# Fitting a minibinder to a STAS/SEC14 domain-containing protein

How can a small protein grip a site built largely from loops, where glycines and polar groups lie beside aromatic rings? This STAS/SEC14 domain-containing protein poses that problem: burying nonpolar surface is favorable, but polar groups taken out of water need new partners.

Target sequence: MSDWAQHGEFTLHWQGDVLMANYSGTWNEEAARQLHKKATLLWQMRDGRPWGLLSDGRQWEGGTPEALELWWGFFEDGVRHGLRAATDILPTSFHGLMVRALKERAEQLALYRRSDSIEDGLRWLSAQGFNSD

Starting binder: SRGVARVKARVNGREYRAVFRVEGVEVRISVDEIPPEDAEEAIRRFLEQLNLTPSQKALVFEVIAKAIERGEREGPVFLVLQ

Predicted starting complex, target first:
């Protein structure tokens, strides 16, 4: 466990059945650990009811390989606790290359689609049964 | 894209070097062996010479500091450059 301060920020909140995640800045391991910790508290309140994830990465600036692997741990744990469909918004194809391996892994565990906007992502999640009202 | 940035820092009469190699989406950072007492100042002086955002500088500081602490010479990071 690192003694280092968190680099990288996030917000998380429920919008109906969708966990709305916003990622910004340049992420170290601690940012990913804090994300996982906060998300765990939020999904525990659902008692295993299925949910969707919208990850808004438009302000994300990069990170360490370790931060990405810990983000994967968050995602995998989410699937064990009801996550069924996930979408993300990335500002450039360069960002997509950074997370290509994560996308490939996510597709094995959940329904997945890259979205063009929050509205596009919420529409897709609604089509999968996860309403954001 | 590819590129290499080489920076030097003189701290307490010793010169230390770092090399930043850009390979696609990854930046590989190599540093000289730096004793712990010189680490913070050497890293700060490396970062002053680089065109990185404040968030990127904070992360790169941690990457280099961890490498020094572990006795390692190299640490990869993903950065959105420019």
């Amino acid at each position: 466990m690192s003694d280092w301060a968190q680099h990288g920020e996030f917000t998380l909140h429920w919008q109906g059945d969708v966990l709305m995640a916003n990622y910004s800045g340049t992420w170290n391991e601690e940012a990913a650990r804090q994300l996982h910790k906060k998300a765990t508290l939020l999904w525990q309140m659902r008692d295993g009811r299925p949910w969707g994830l919208l990850s808004d990465g438009r302000q994300w600036e990069g990170g360490t390989p370790e931060a990405l692997e810990l983000w994967w741990g968050f995602f995998e744990d989410g699937v064990r606790h009801g996550l069924r469909a996930a979408t993300d918004i990335l500002p450039t194809s360069f960002h997509g290359l950074m997370v290509r391996a994560l996308k490939e892994r996510a597709e094995q565990l959940a329904l997945y689609r890259r979205s063009d906007s929050i509205e596009d992502g919420l529409r897709w999640l609604s089509a999968q049964g996860f309403n954001s009202d | 894209s590819r590129g290499v940035a080489r920076v030097k820092a003189r701290v307490n009469g010793r010169e230390y070097r770092a090399v930043f190699r850009v390979e696609g989406v990854e930046v590989r950072i190599s540093v000289d062996e730096i004793p712990p007492e010189d680490a913070e100042e050497a890293i700060r002086r490396f970062l002053e010479q680089l065109n990185l955002t404040p968030s990127q500088k904070a992360l790169v500081f941690e990457v280099i500091a961890k490498a020094i602490e572990r006795g390692e010479r190299e640490g990869p990071v993903f950065l959105v450059l420019q």

All structures and binding effects here are computed, and none was measured. Each trial mutates the incumbent, the best binder so far, and is compared with it.

## Helix 2, the strands and a loop

Trial 1. What happens with S55→H and E62→H, both in helix 2?

Prediction: The pair destabilizes the complex and is dropped. Neither this variant nor the starting binder can be placed reliably on the target, so contacts cannot explain why.

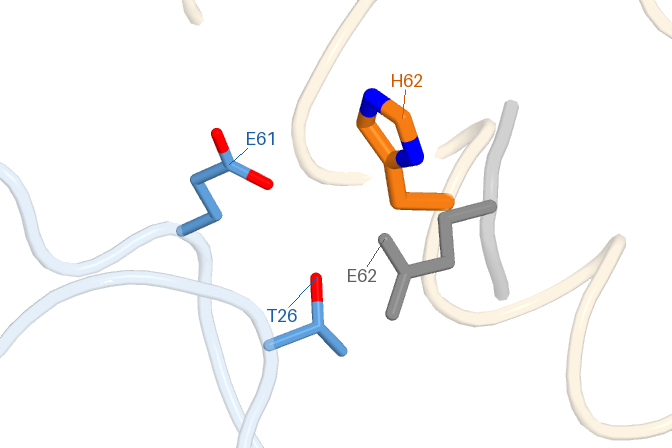
E62→H near target T26 and E61, with the old binder overlaid on the new pose, the old side chain gray, the new one orange and target residues blue. The close-ups each come from a single predicted structure, whose polar contacts are dashed; the discussion ignores those that don't recur across predictions.

Trial 2. What do G24→I in a loop and A58→S in helix 2 do?

Prediction: They destabilize the complex, and the incumbent stays. Replacing glycine may restrict the loop, but the binding geometry remains uncertain.

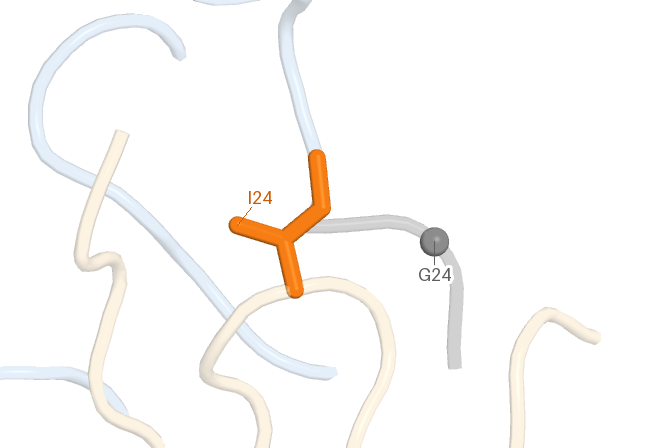
G24→I, old binder overlaid on the new pose, with no target residue close enough to draw.

Trial 3. How about R6→Y in strand 1 with V25→D in a loop?

Prediction: The complex is destabilized, so neither is kept. Both alter charge, but there is no dependable pose in which to interpret that.

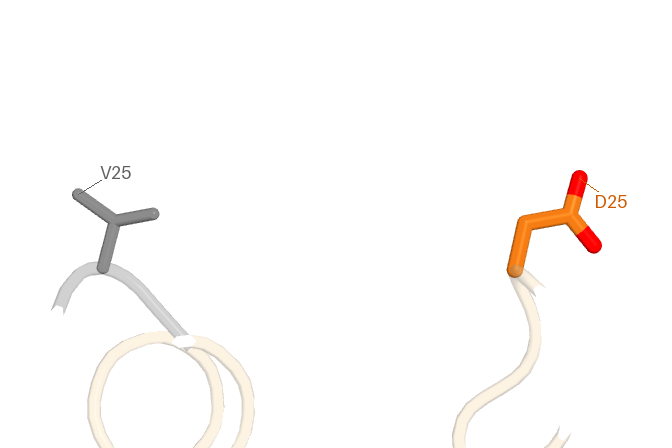
V25→D, old binder overlaid on the new pose, with no target residue nearby.

Trial 4. What follows from V80→Y in strand 4?

Prediction: Stability is essentially unchanged, and valine stays. With placement still unsettled, this says little about room for an aromatic ring.

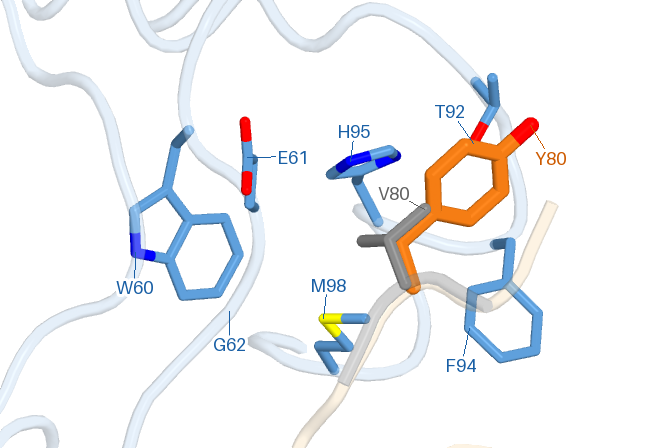
V80→Y among target residues including W60, E61, F94 and M98.

Trial 5. How does F78→K in strand 4 fare?

Prediction: It destabilizes the complex and is discarded. Trading a nonpolar ring for a charge may sacrifice packing, though neither pose is reliable enough to show it.

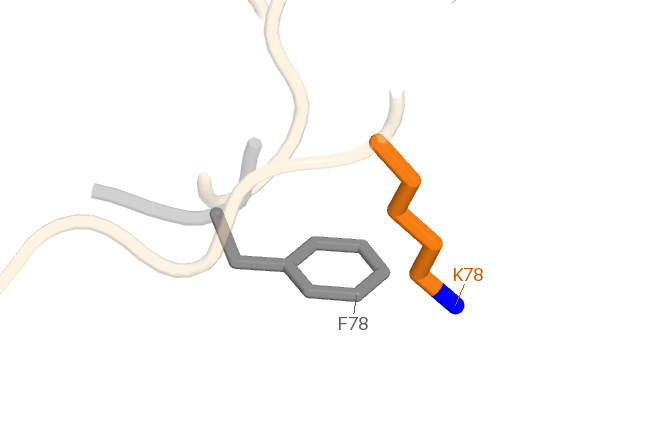
F78→K, old binder overlaid on the new pose, with no target residue in range.

Trial 6. What about L59→D and E62→Q in helix 2?

Prediction: Together they destabilize the complex, leaving the starting binder as incumbent. Losing leucine's hydrophobic surface could contribute, but the contacts are unresolved.

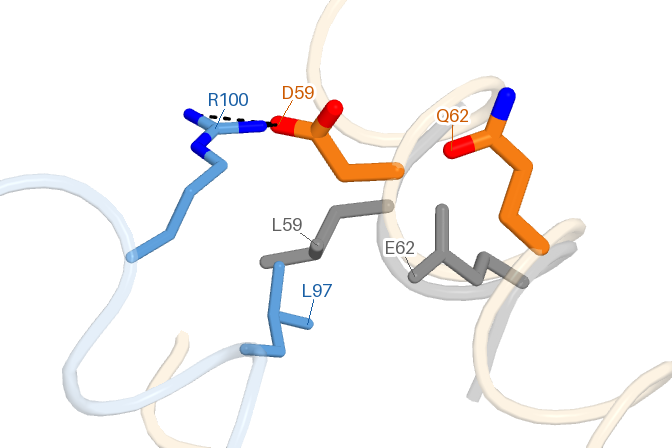
L59→D and E62→Q near target L97 and R100, old binder overlaid on the new pose.

Trial 7. What does P76→R in strand 4 do?

Prediction: It strongly stabilizes the complex and gives a new incumbent. The binder now has a well-defined pose, with R76 resting against target P65. Proline lacks a backbone NH and often distorts strands, so its removal may matter more than the added charge.

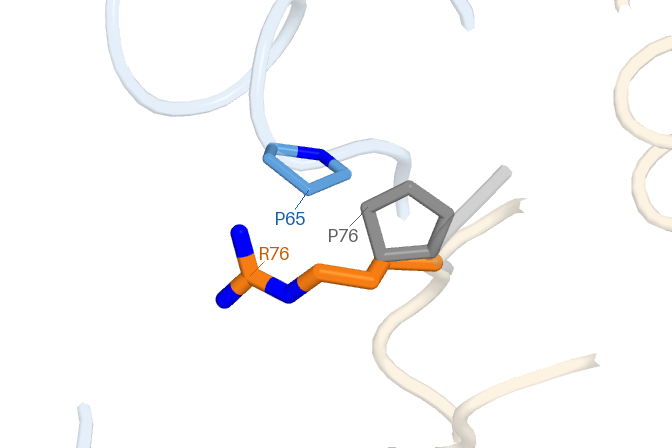
P76→R beside target P65.

## The helical face and its surroundings

Trial 8. How does K8→R in strand 1 fare?

Prediction: Stability stays about level, and lysine is retained. The charge is conserved, and neither side chain makes lasting contact with the target.

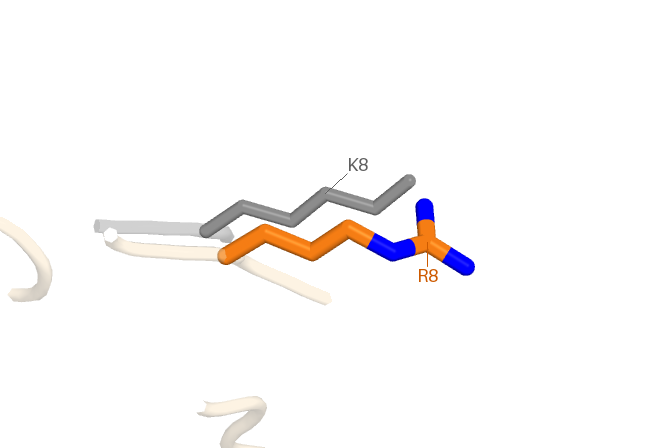
K8→R, with no target residue close enough to draw.

Trial 9. What happens with E69→R in helix 2 and E72→R in the following loop?

Prediction: The pair stabilizes the complex, and both are carried forward. E69 only grazes target M1, S2 and W4, whereas R69 lies against W4, perhaps because arginine's flat, positive end suits an aromatic ring. Position 72 has no persistent contact either way.

Elsewhere, binder T53 and Q56 gain packing with target E61, and a backbone hydrogen bond to target T26 shifts from binder S55 to Q56. Binder E62 and A65 lose packing with target N28 and W4, respectively. Neither mutation can be credited alone.

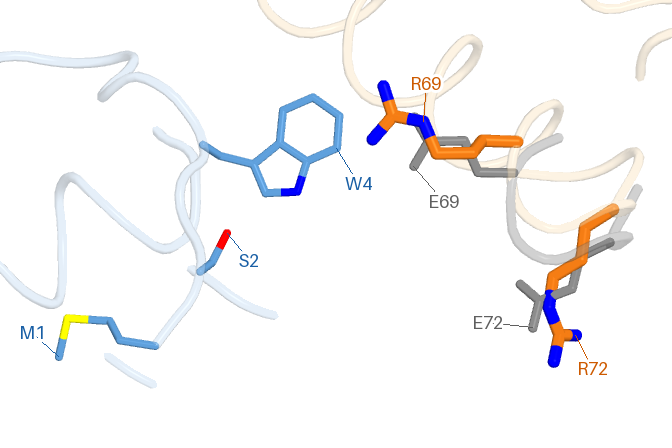
E69→R and E72→R with target M1, S2 and W4.

Trial 10. What follows from L59→P in helix 2?

Prediction: The complex is severely destabilized, so leucine stays. L59 nestles among target H7, T26, W27, N28, G63 and T64, while proline reaches only H7 and T26. Despite some new contacts nearby, binder Q56 also loses its hydrogen bonds to target T26 and E61. Proline probably both underfills the space and disturbs the helix.

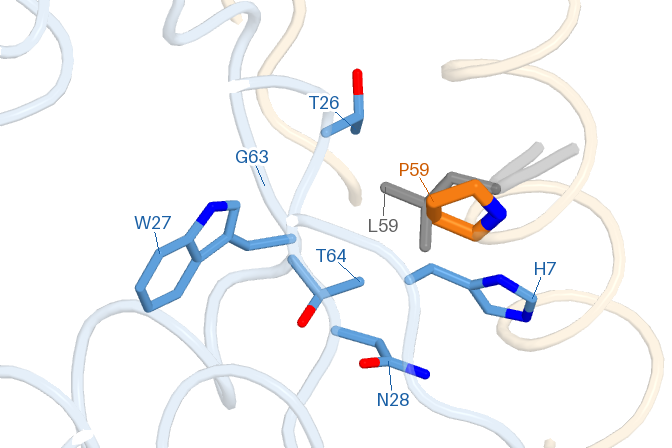
L59→P with target H7, T26, W27, N28, G63 and T64.

Trial 11. What do R45→I in helix 1 and G75→A in strand 4 do?

Prediction: They stabilize the complex and join the incumbent. Neither position touches the target consistently before or after, although binder S55 gains a hydrogen bond to target E61. An indirect effect, such as a firmer binder fold, is plausible, but the contributions cannot be separated.

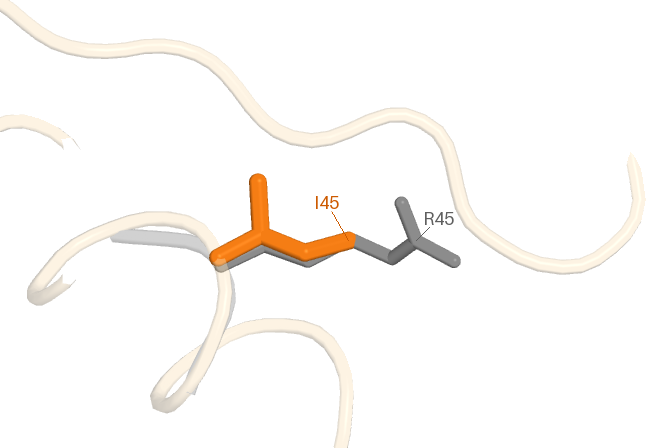
R45→I, with no target residue nearby.

## Strand 4 and the polar contacts

Trial 12. How about R76→H in strand 4?

Prediction: The mutation is roughly neutral, and arginine remains. Both side chains lean on target P65, suggesting that arginine's length and charge are dispensable here.

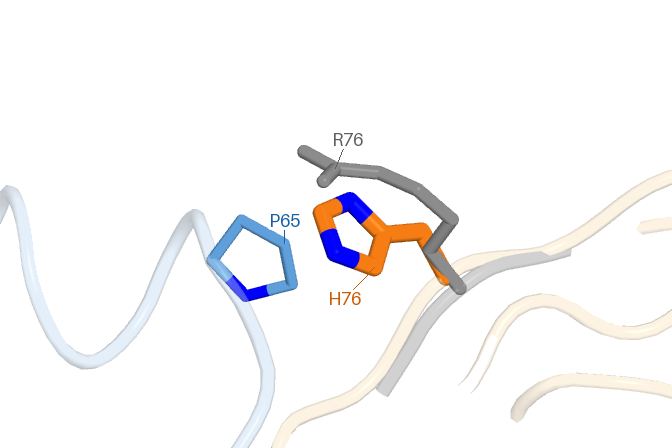
R76→H beside target P65.

Trial 13. What happens with R76→Y and F78→W, both in strand 4?

Prediction: They greatly destabilize the complex and are dropped. Y76 still meets target P65. W78 keeps the backbone hydrogen bond with target G63 and contact with L68, but exchanges target P65 and F94 for W60 and M98. Contacts also shift along helix 2, where L59 loses target H7. The larger ring may push the binder out of position, though tyrosine could share the blame.

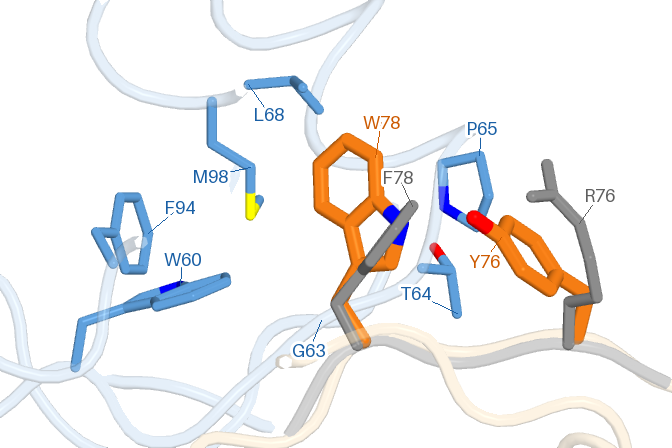
R76→Y and F78→W among target residues including W60, P65, L68, F94 and M98.

Trial 14. What does T53→R, in the loop before helix 2, do?

Prediction: Stability hardly changes, so threonine stays. Both residues sit against target E61, and a salt bridge replaces threonine's hydrogen bond. The cost of desolvating and ordering arginine may cancel the attraction.

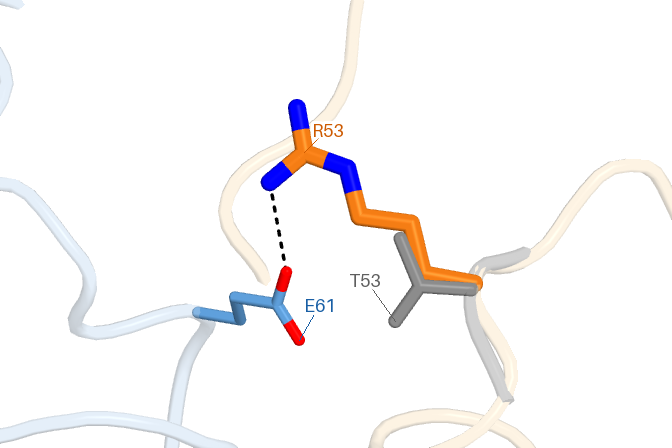
T53→R beside target E61.

Trial 15. How does E62→L in helix 2 fare?

Prediction: It sharply destabilizes the complex and is rejected. Glutamate hydrogen-bonds to target H7 and N28, whereas leucine merely touches H7. Binder S55 also loses its hydrogen bond to target E61. Nonpolar contact appears to be a poor substitute at this polar patch.

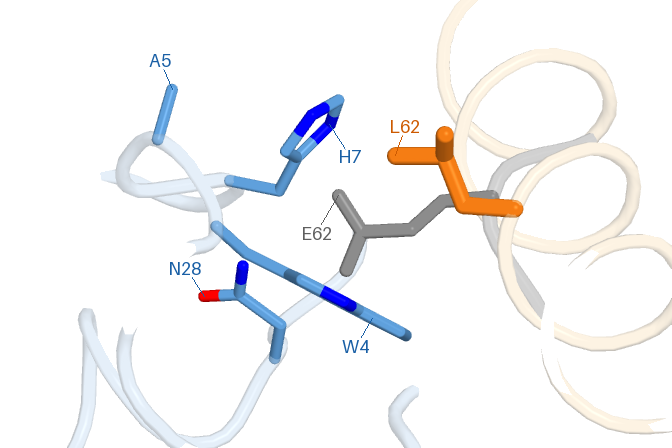
E62→L with target W4, A5, H7 and N28.

Trial 16. What about E62→K at the same position?

Prediction: Lysine destabilizes the complex, and glutamate stays. K62 contacts target H7 but forms neither of glutamate's hydrogen bonds, and binder L59 loses target W27. Neither the lysine nor the leucine side chain can accept a hydrogen bond, which may explain both results.

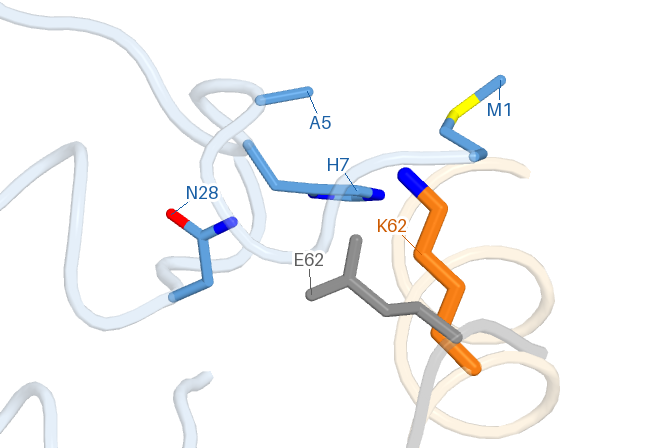
E62→K with target M1, A5, H7 and N28.

Trial 17. What follows from the reversions R72→E in a loop and R76→P in strand 4?

Prediction: The complex is destabilized, and the incumbent holds. Position 72 still lacks a regular partner, and proline still touches target P65, so their direct contacts explain little. Binder S55 loses its hydrogen bond to target E61 while other contacts appear. The result fits a backbone penalty for proline without isolating it.

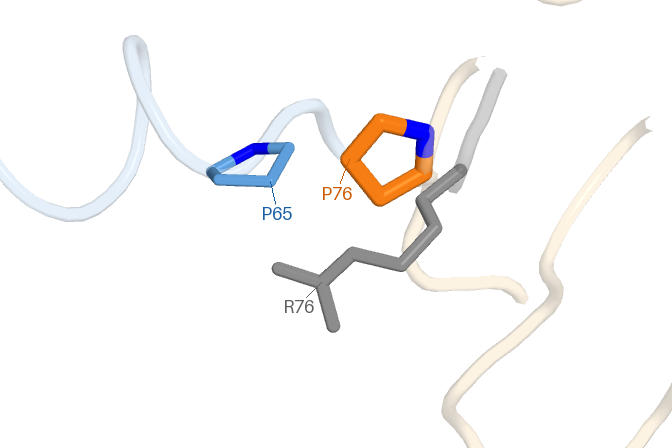
R76→P beside target P65.

## The whole interface

The best design comes from trial 11 and carries R45→I, E69→R, E72→R, G75→A and P76→R. It has a confidently modelled interface and is predicted to form a far more stable complex than the starting binder.

Final binder: SRGVARVKARVNGREYRAVFRVEGVEVRISVDEIPPEDAEEAIRIFLEQLNLTPSQKALVFEVIAKAIRRGRREARVFLVLQ

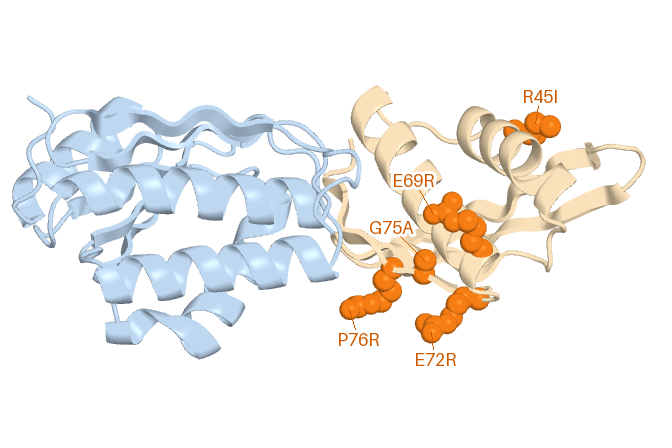
The final complex, with the target pale blue, the binder pale orange and side chains that differ from the start as orange spheres.

The predictions favor a binder that meets this target with both a strand and a helix. In strand 4, F78 and V80 pair backbone to backbone with target G63 and E61. F78 covers target P65, L68 and F94, while V80 contacts target W60, P91 and F94, and nearby binder V25 meets target S93 and F94. Nonpolar side chains appear to suit this patch, and binder position 76 accepts arginine or histidine.

In helix 2, the predictions favor hydrophobic leucine at 59, filling the space between target loops, and a hydrogen-bond acceptor, glutamate, at 62, facing target H7 and N28. Polar binder residues T53, S55 and Q56 supply hydrogen bonds around target T26 and E61. In the final model, it is binder K66 that rests on target W4.

The predictions argue against proline at binder positions 59 or 76, leucine or lysine at 62, and lysine at 78. Tryptophan at 78 also calls for caution, although it appears only alongside another mutation.